# Mutating a minibinder against a four helix bundle protein

The target was a four helix bundle protein from the Microgenomates group.

Target sequence: MTNMNTFRFRKFKVYQDSLKFRKEIRYLIDTYFPKKELYLLSDQLLRATNSVILNIAEGTDRSTDKDFANFLNKSQTSINEIVSCFDIALVDNYISEKVHDDYLFKAIHLVDQLTAFRNKLLKFPSK

Starting binder sequence: MLEEGRRLMRAVERAVARGESLAEIVATPEVQRFFDPDSIDRLRSYADYAPDASASSIREVFSTAIARAVRRRSQ

All structures and effects on binding described here came from computed models of the complex, and none was measured.

## 1. Ala67 to Glu

Mutating Ala67 to Glu made no appreciable difference to the binder's predicted binding. Neither side chain at this helix 5 position kept a contact with the target, and the starting design was retained.

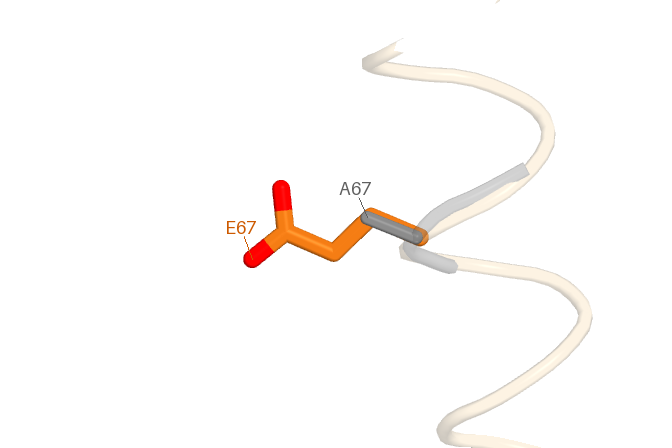
Ala67 to Glu, with the old side chain gray and the new one orange; target residues, blue in the close-ups, are too distant to appear here. Throughout, dashed lines are the polar contacts of just the one model drawn; only those that persist from model to model count as bonds in the text.

## 2. Ser57 to His

With the change of Ser57 to His, predicted binding suffered. Ser57, in helix 5, had formed a hydrogen bond to the target's Asp112, whereas the mutant could not be placed reliably on the target. A ring may have been too bulky for this site, and the mutation was dropped.

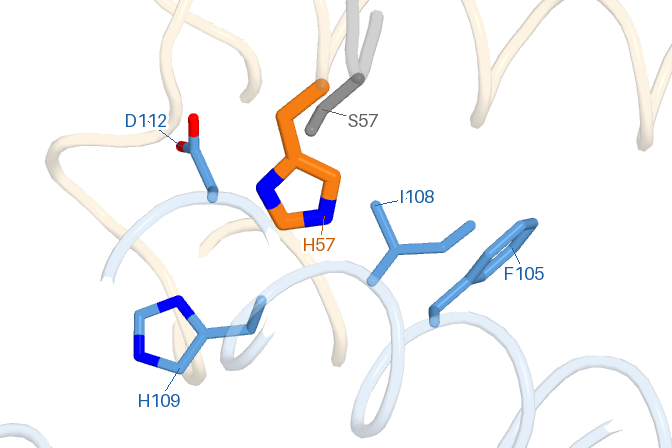
Ser57 to His, with the target's Phe105, Ile108, His109 and Asp112.

## 3. Ala50 to Thr and Val61 to Trp

In the models, Ala50 to Thr with Val61 to Trp appeared to compromise binding. Ala50, in a loop, had rested against the target's His109, and Val61, in helix 5, against its Phe105. No dependable binding arrangement emerged for the mutant, which was discarded. Both replacements were larger, suggesting crowding, but neither could be singled out.

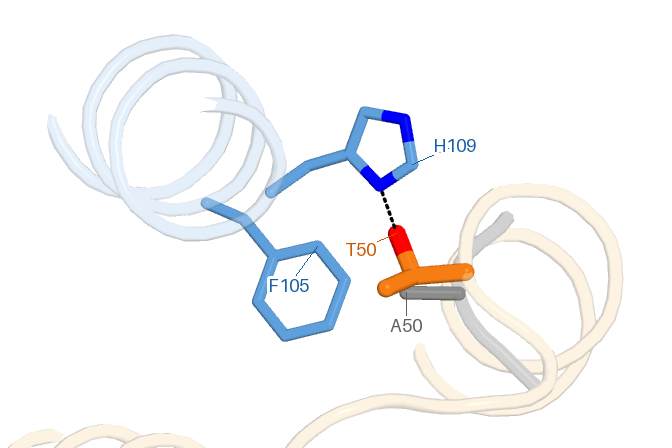
Ala50 to Thr, with the target's Phe105 and His109.

## 4. Arg68 to Val and Arg72 to Thr

With Arg68 to Val and Arg72 to Thr applied, binding was expected to be reduced. From helix 5, Arg68 had formed a salt bridge with the target's Asp101 and hydrogen bonds to its His100 and the backbone of its Glu97. Arg72 had paired with that same glutamate.

The mutant's position on the target was uncertain, plausibly because short, neutral side chains could not complement this acidic patch. Both arginines were kept.

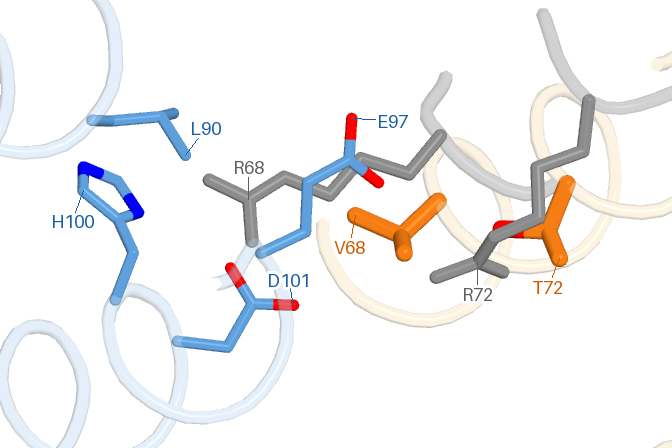
Arg68 to Val and Arg72 to Thr, with the target's Leu90, Glu97, His100 and Asp101.

## 5. Tyr49 to Asp and Ala53 to Asn

The binder was altered by Tyr49 to Asp and Ala53 to Asn, and its predicted grip loosened. Tyr49, in helix 4, had lain against the target's Lys106 and His109, while the loop residue Ala53 had only grazed its Asp112. The mutant gave no reliable complex and was set aside. Loss of the broad aromatic surface was a possible cause, although the asparagine may have contributed.

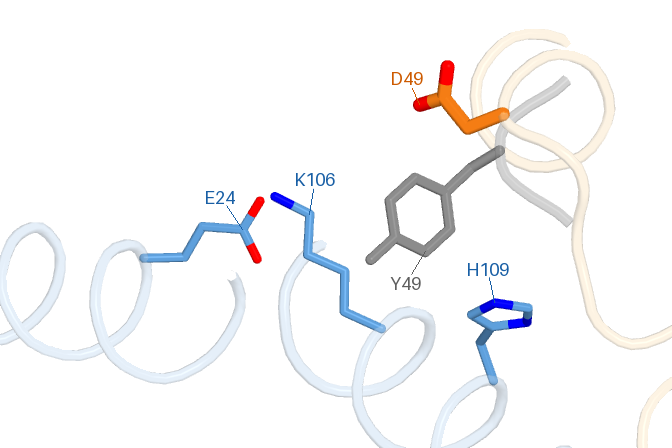
Tyr49 to Asp, superimposed on the earlier design's pose, with the target's Glu24, Lys106 and His109.

## 6. Tyr46 to His

Mutating Tyr46 to His made the binder bind worse in the prediction. Tyr46, in helix 4, had packed against the target's Phe105, and with histidine there the binding mode was unresolved. The smaller, more polar ring was probably a poorer partner for phenylalanine, and tyrosine stayed.

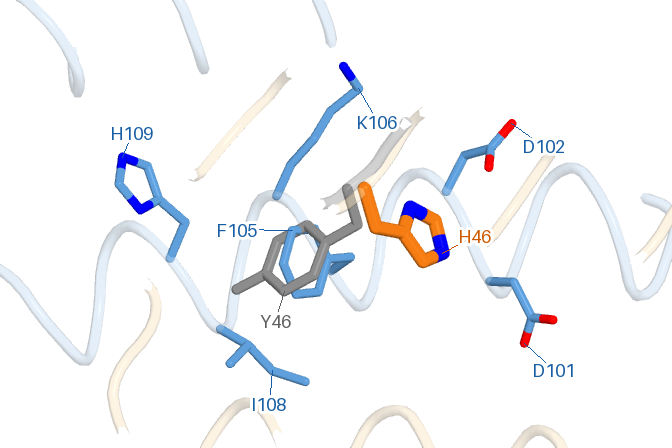
Tyr46 to His, with target residues including Phe105, Lys106 and His109.

## 7. Tyr46 to Leu and Arg72 to His

For Tyr46 to Leu combined with Arg72 to His, computed binding declined. The mutations removed the aromatic partner of the target's Phe105 and an arginine paired with its Glu97, and no trustworthy placement was found. Leucine lacks a flat ring and histidine is mostly uncharged at neutral pH, so either could have been responsible. Neither was kept.

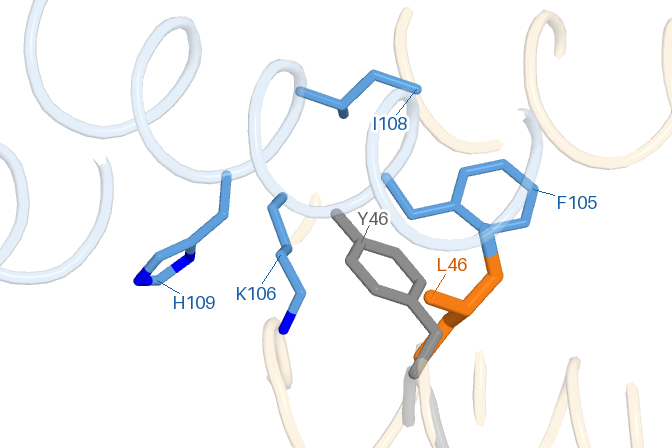
Tyr46 to Leu, with the target's Phe105, Lys106, Ile108 and His109.

## 8. Ala50 to Gln and Ala53 to Phe

According to the prediction, Ala50 to Gln with Ala53 to Phe appeared to weaken binding. Of these loop alanines, Ala50 had touched the target's His109 and Ala53 had just reached its Asp112. The mutant could not be positioned with confidence and was dropped. As in trial 3, enlarging position 50 accompanied a decline, but a second mutation again obscured the cause.

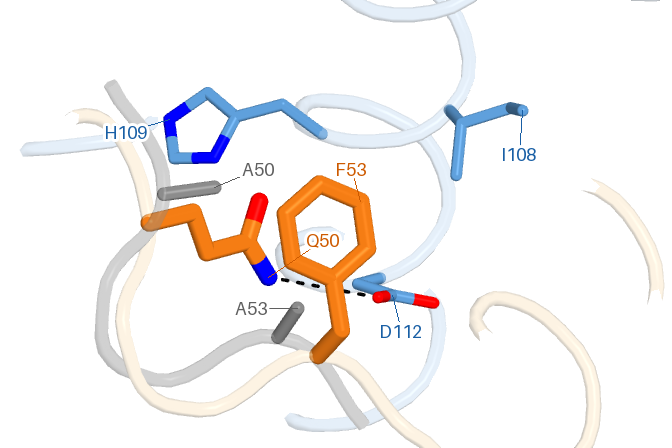
Ala50 to Gln and Ala53 to Phe, with the target's Ile108, His109 and Asp112.

## 9. Ser74 to Ala

With Ser74 to Ala applied, modelled binding was maintained. This helix 5 position had no lasting contact with the target in either form. The binder's Tyr46 gained a contact with the target's His109 without evident benefit, and the starting design remained the best design so far.

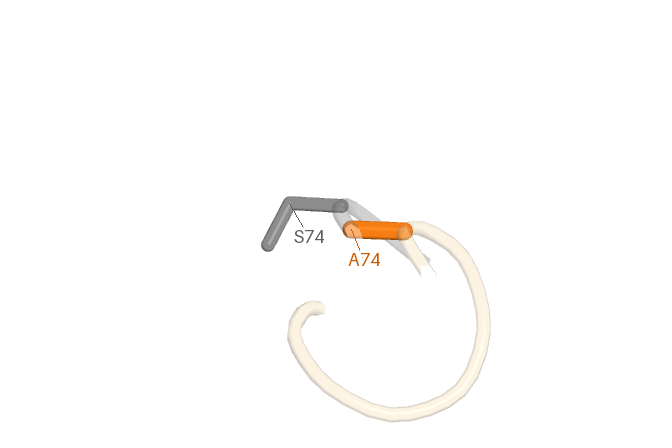
Ser74 to Ala, with no target residue near enough to be drawn.

## 10. Glu60 to Gln and Thr64 to Val

Helix 5 was altered by Glu60 to Gln and Thr64 to Val, and the binder's predicted grip tightened. Gln60 lay against the target's Ile108, as the glutamate had. Thr64 had only brushed the target's Asp101 and Leu104, but Val64 packed against its Leu104 and Phe105. The binder's Val61 also reached the target's Ile108, and its Tyr46 the target's His109, while hydrogen bonds from its Ser57 and the backbone of its Ser54 to the target's Asp112 were lost.

Valine replaces threonine's hydroxyl with a methyl group, which probably suited this nonpolar patch, and glutamine removed a negative charge from beside it. Their contributions could not be separated, and both mutations were carried forward.

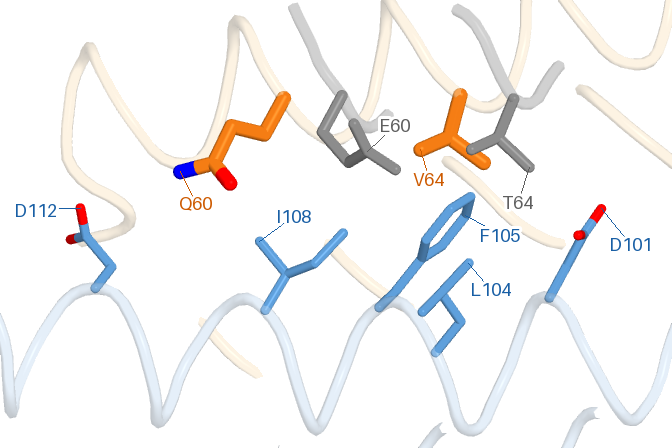
Thr64 to Val and Glu60 to Gln, with the target's Asp101, Leu104, Phe105, Ile108 and Asp112.

## 11. Arg42 to Gly

Mutating Arg42 to Gly gave far better predicted binding than that of the best design so far. Arg42, in helix 4, had formed a salt bridge with the target's Asp101 and lain against its Lys98 and Asp102. Glycine scarcely reached the target, but the neighbouring Asp41 of the binder now formed a salt bridge with the target's Lys98.

Removing a bulky positive side chain from beside that lysine may have allowed a better fit. The gain came even though the binder's Arg68 lost a salt bridge to the target's Glu97 and its Asp52 approached the target's like-charged Asp17. Gly42 was carried forward.

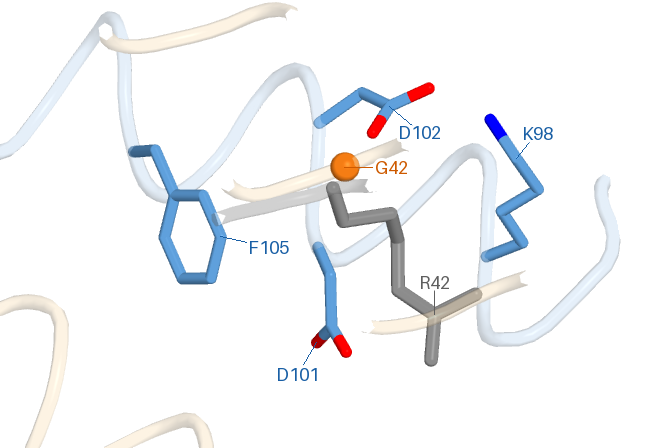
Arg42 to Gly, with the target's Lys98, Asp101, Asp102 and Phe105.

## 12. Val16 to Ala and Asp41 to Glu

In the case of Val16 to Ala with Asp41 to Glu, predicted binding was essentially unaffected. Position 16, in helix 1, did not engage the target. Glu41, in helix 4, preserved the salt bridge to the target's Lys98, although it came near the target's similarly charged Asp102. Either acid seemed able to serve, and neither mutation was adopted.

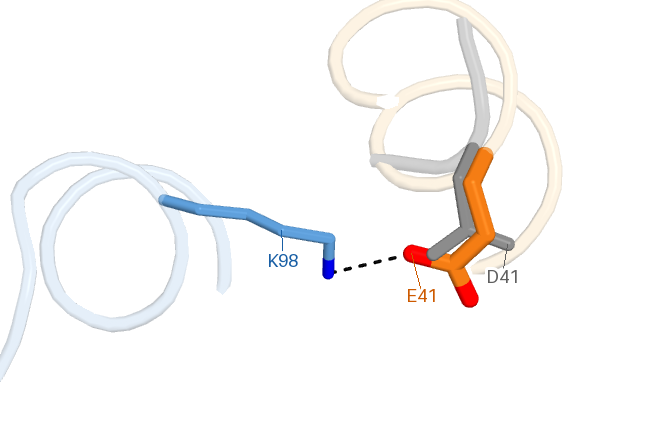
Asp41 to Glu, with the target's Lys98.

## 13. Ser57 to His

In the models, Ser57 to His, now made in the design from trial 11, appeared to compromise binding severely. Serine had rested against the target's Asp112. Histidine instead met the target's Phe105, Ile108 and His109, hydrogen bonding to the phenylalanine's backbone.

The binder shifted, gaining hydrogen bonds elsewhere but losing the contacts of its Asp38 and Asp41 with the target's Lys98. The ring seemed to fit only by displacing a better arrangement, and serine was retained.

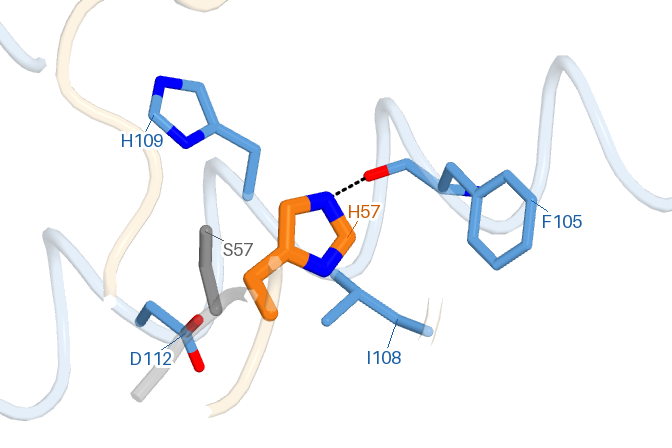
Ser57 to His, shown with Phe105, Ile108, His109 and Asp112 of the target.

## 14. Leu2 to Ser

With Leu2 to Ser applied, binding was expected to stay about the same. Neither residue at this helix 1 position made a persistent contact with the target. The binder's Arg68 traded its hydrogen bond to the target's His100 for a salt bridge to the target's Glu97. The mutation was not kept.

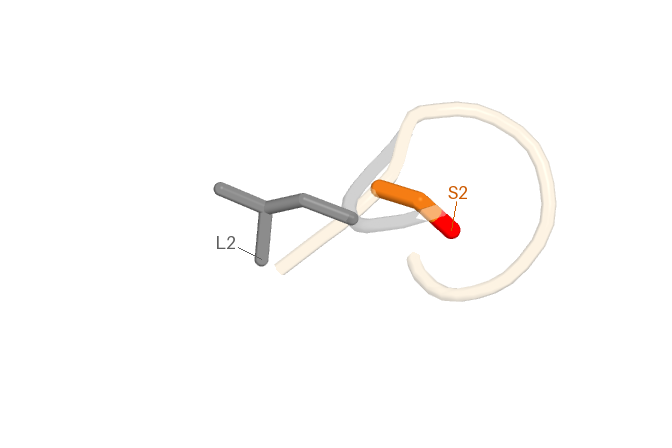
Leu2 to Ser, with no target residue close enough to appear.

## 15. Phe62 to Ala

The binder was altered by Phe62 to Ala, and its predicted grip loosened greatly. Phe62, in helix 5, had no stable contact with the target, so interface contacts did not explain why the mutant lacked a reliable binding mode. The ring may have supported the binder's own fold, and it was left in place.

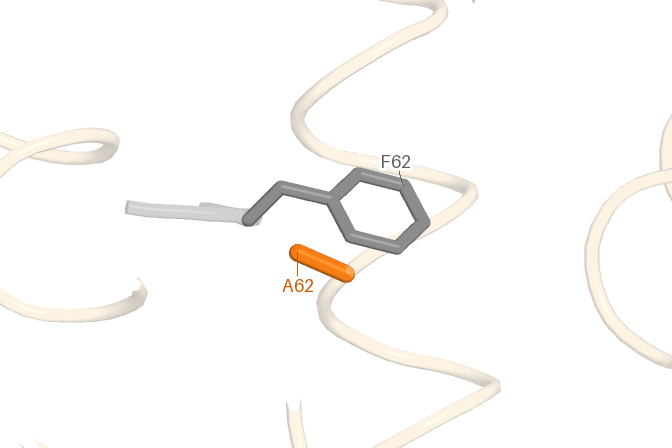
Phe62 to Ala, superimposed on the earlier design's pose, with no target residue near enough to be drawn.

## 16. Ile40 to Leu and Ser57 to Ala

Mutating Ile40 to Leu and Ser57 to Ala left the binder predicted to bind much as before. Position 40, in helix 4, stayed out of the interface, and Ala57 touched the target's Asp112 as serine had. Taken with the histidine trials, this suggested that small size mattered more than the hydroxyl at position 57. The best design so far was unchanged.

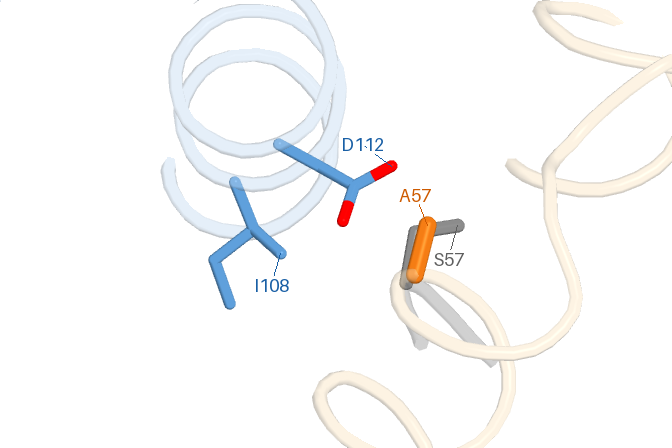
Ser57 to Ala, with the target's Ile108 and Asp112.

## 17. Tyr49 to Phe

With the change of Tyr49 to Phe, computed binding suffered. In the best design so far, Tyr49 lay against the target's Lys20, Glu24 and Lys106, with a backbone hydrogen bond to Lys20. Phenylalanine kept these contacts and added the target's Phe21 and His109.

However, the binder's Asp41 lost its salt bridge to the target's Lys98, and its Tyr46 parted from the target's His109. The hydroxyl may have suited the charged surroundings and helped to seat helix 4. Tyrosine was retained.

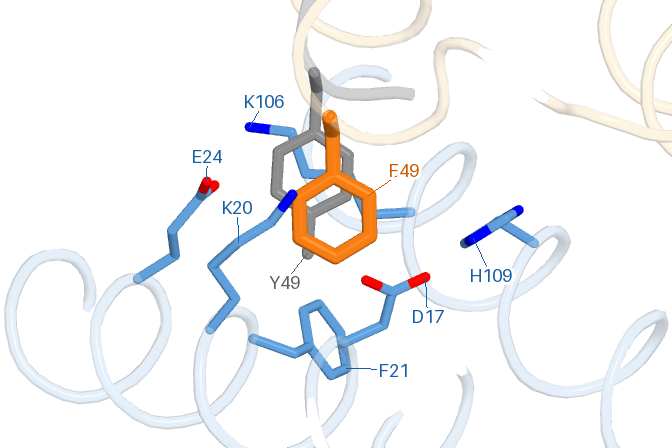
Tyr49 to Phe, with target residues including Lys20, Phe21, Glu24, Lys106 and His109.

## 18. Val61 to Trp

According to the prediction, Val61 to Trp alone appeared to weaken binding sharply. Valine had fitted against the target's Phe105 and Ile108, whereas the mutant yielded no convincing complex and was discarded. The large indole ring probably exceeded the space available.

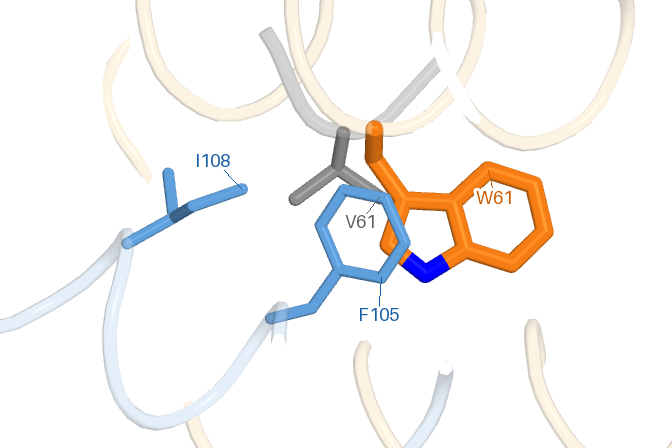
Val61 to Trp, with the target's Phe105 and Ile108.

## 19. Val61 to Ile

With Val61 to Ile applied, modelled binding was greatly reduced. Isoleucine still touched the target's Phe105 and Ile108, so the contacts did not account for the loss. Together with the tryptophan result, it suggested a site too snug for even one extra carbon. Valine stayed.

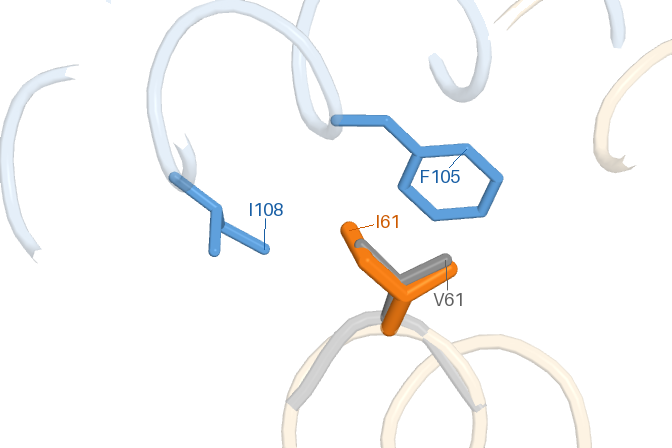
Val61 to Ile, with the target's Phe105 and Ile108.

## The final design and what the target favored

The best design overall came from trial 11. It carried Arg42 to Gly, Glu60 to Gln and Thr64 to Val, and was predicted to bind far better than the starting design, with a confidently modelled interface.

Final binder sequence: MLEEGRRLMRAVERAVARGESLAEIVATPEVQRFFDPDSIDGLRSYADYAPDASASSIRQVFSVAIARAVRRRSQ

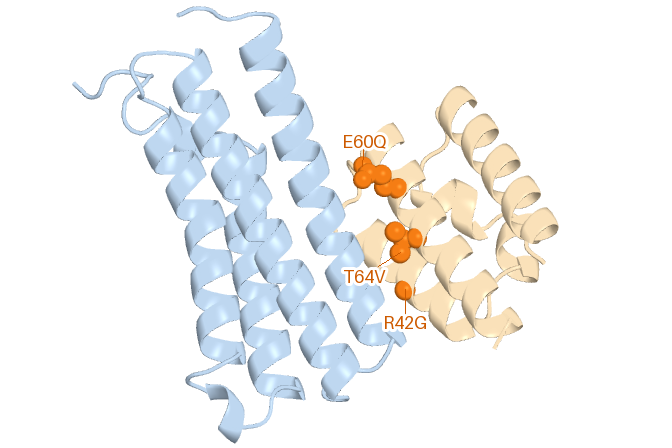
The whole final complex, with the target pale blue, the binder pale orange and the side chains that differ from the start as orange spheres.

The predictions favored a binder that closely covered the target's Phe105, Ile108 and His109. In the binder, this meant tyrosine at 46, compact valines at 61 and 64, alanine at 50 and neutral glutamine at 60, although positions 50, 60 and 64 were changed only in paired mutations. Binder position 49 favored tyrosine against the target's Lys20, Glu24 and Lys106. Position 57 favored serine or alanine beside the target's Asp112, to which the binder's Ser54 and Ser56 formed hydrogen bonds.

Around this patch, the models favored complementary charges: an acid at binder position 41 for the target's Lys98, and arginines at 68 and 72 for the target's Asp101 and Glu97. At binder position 42, glycine was much preferred to arginine, despite the arginine's salt bridge. The predictions argued against adding bulk at 57 or 61, replacing either interface tyrosine, removing both arginines at 68 and 72, or truncating the binder's Phe62, which mattered even without a lasting contact with the target.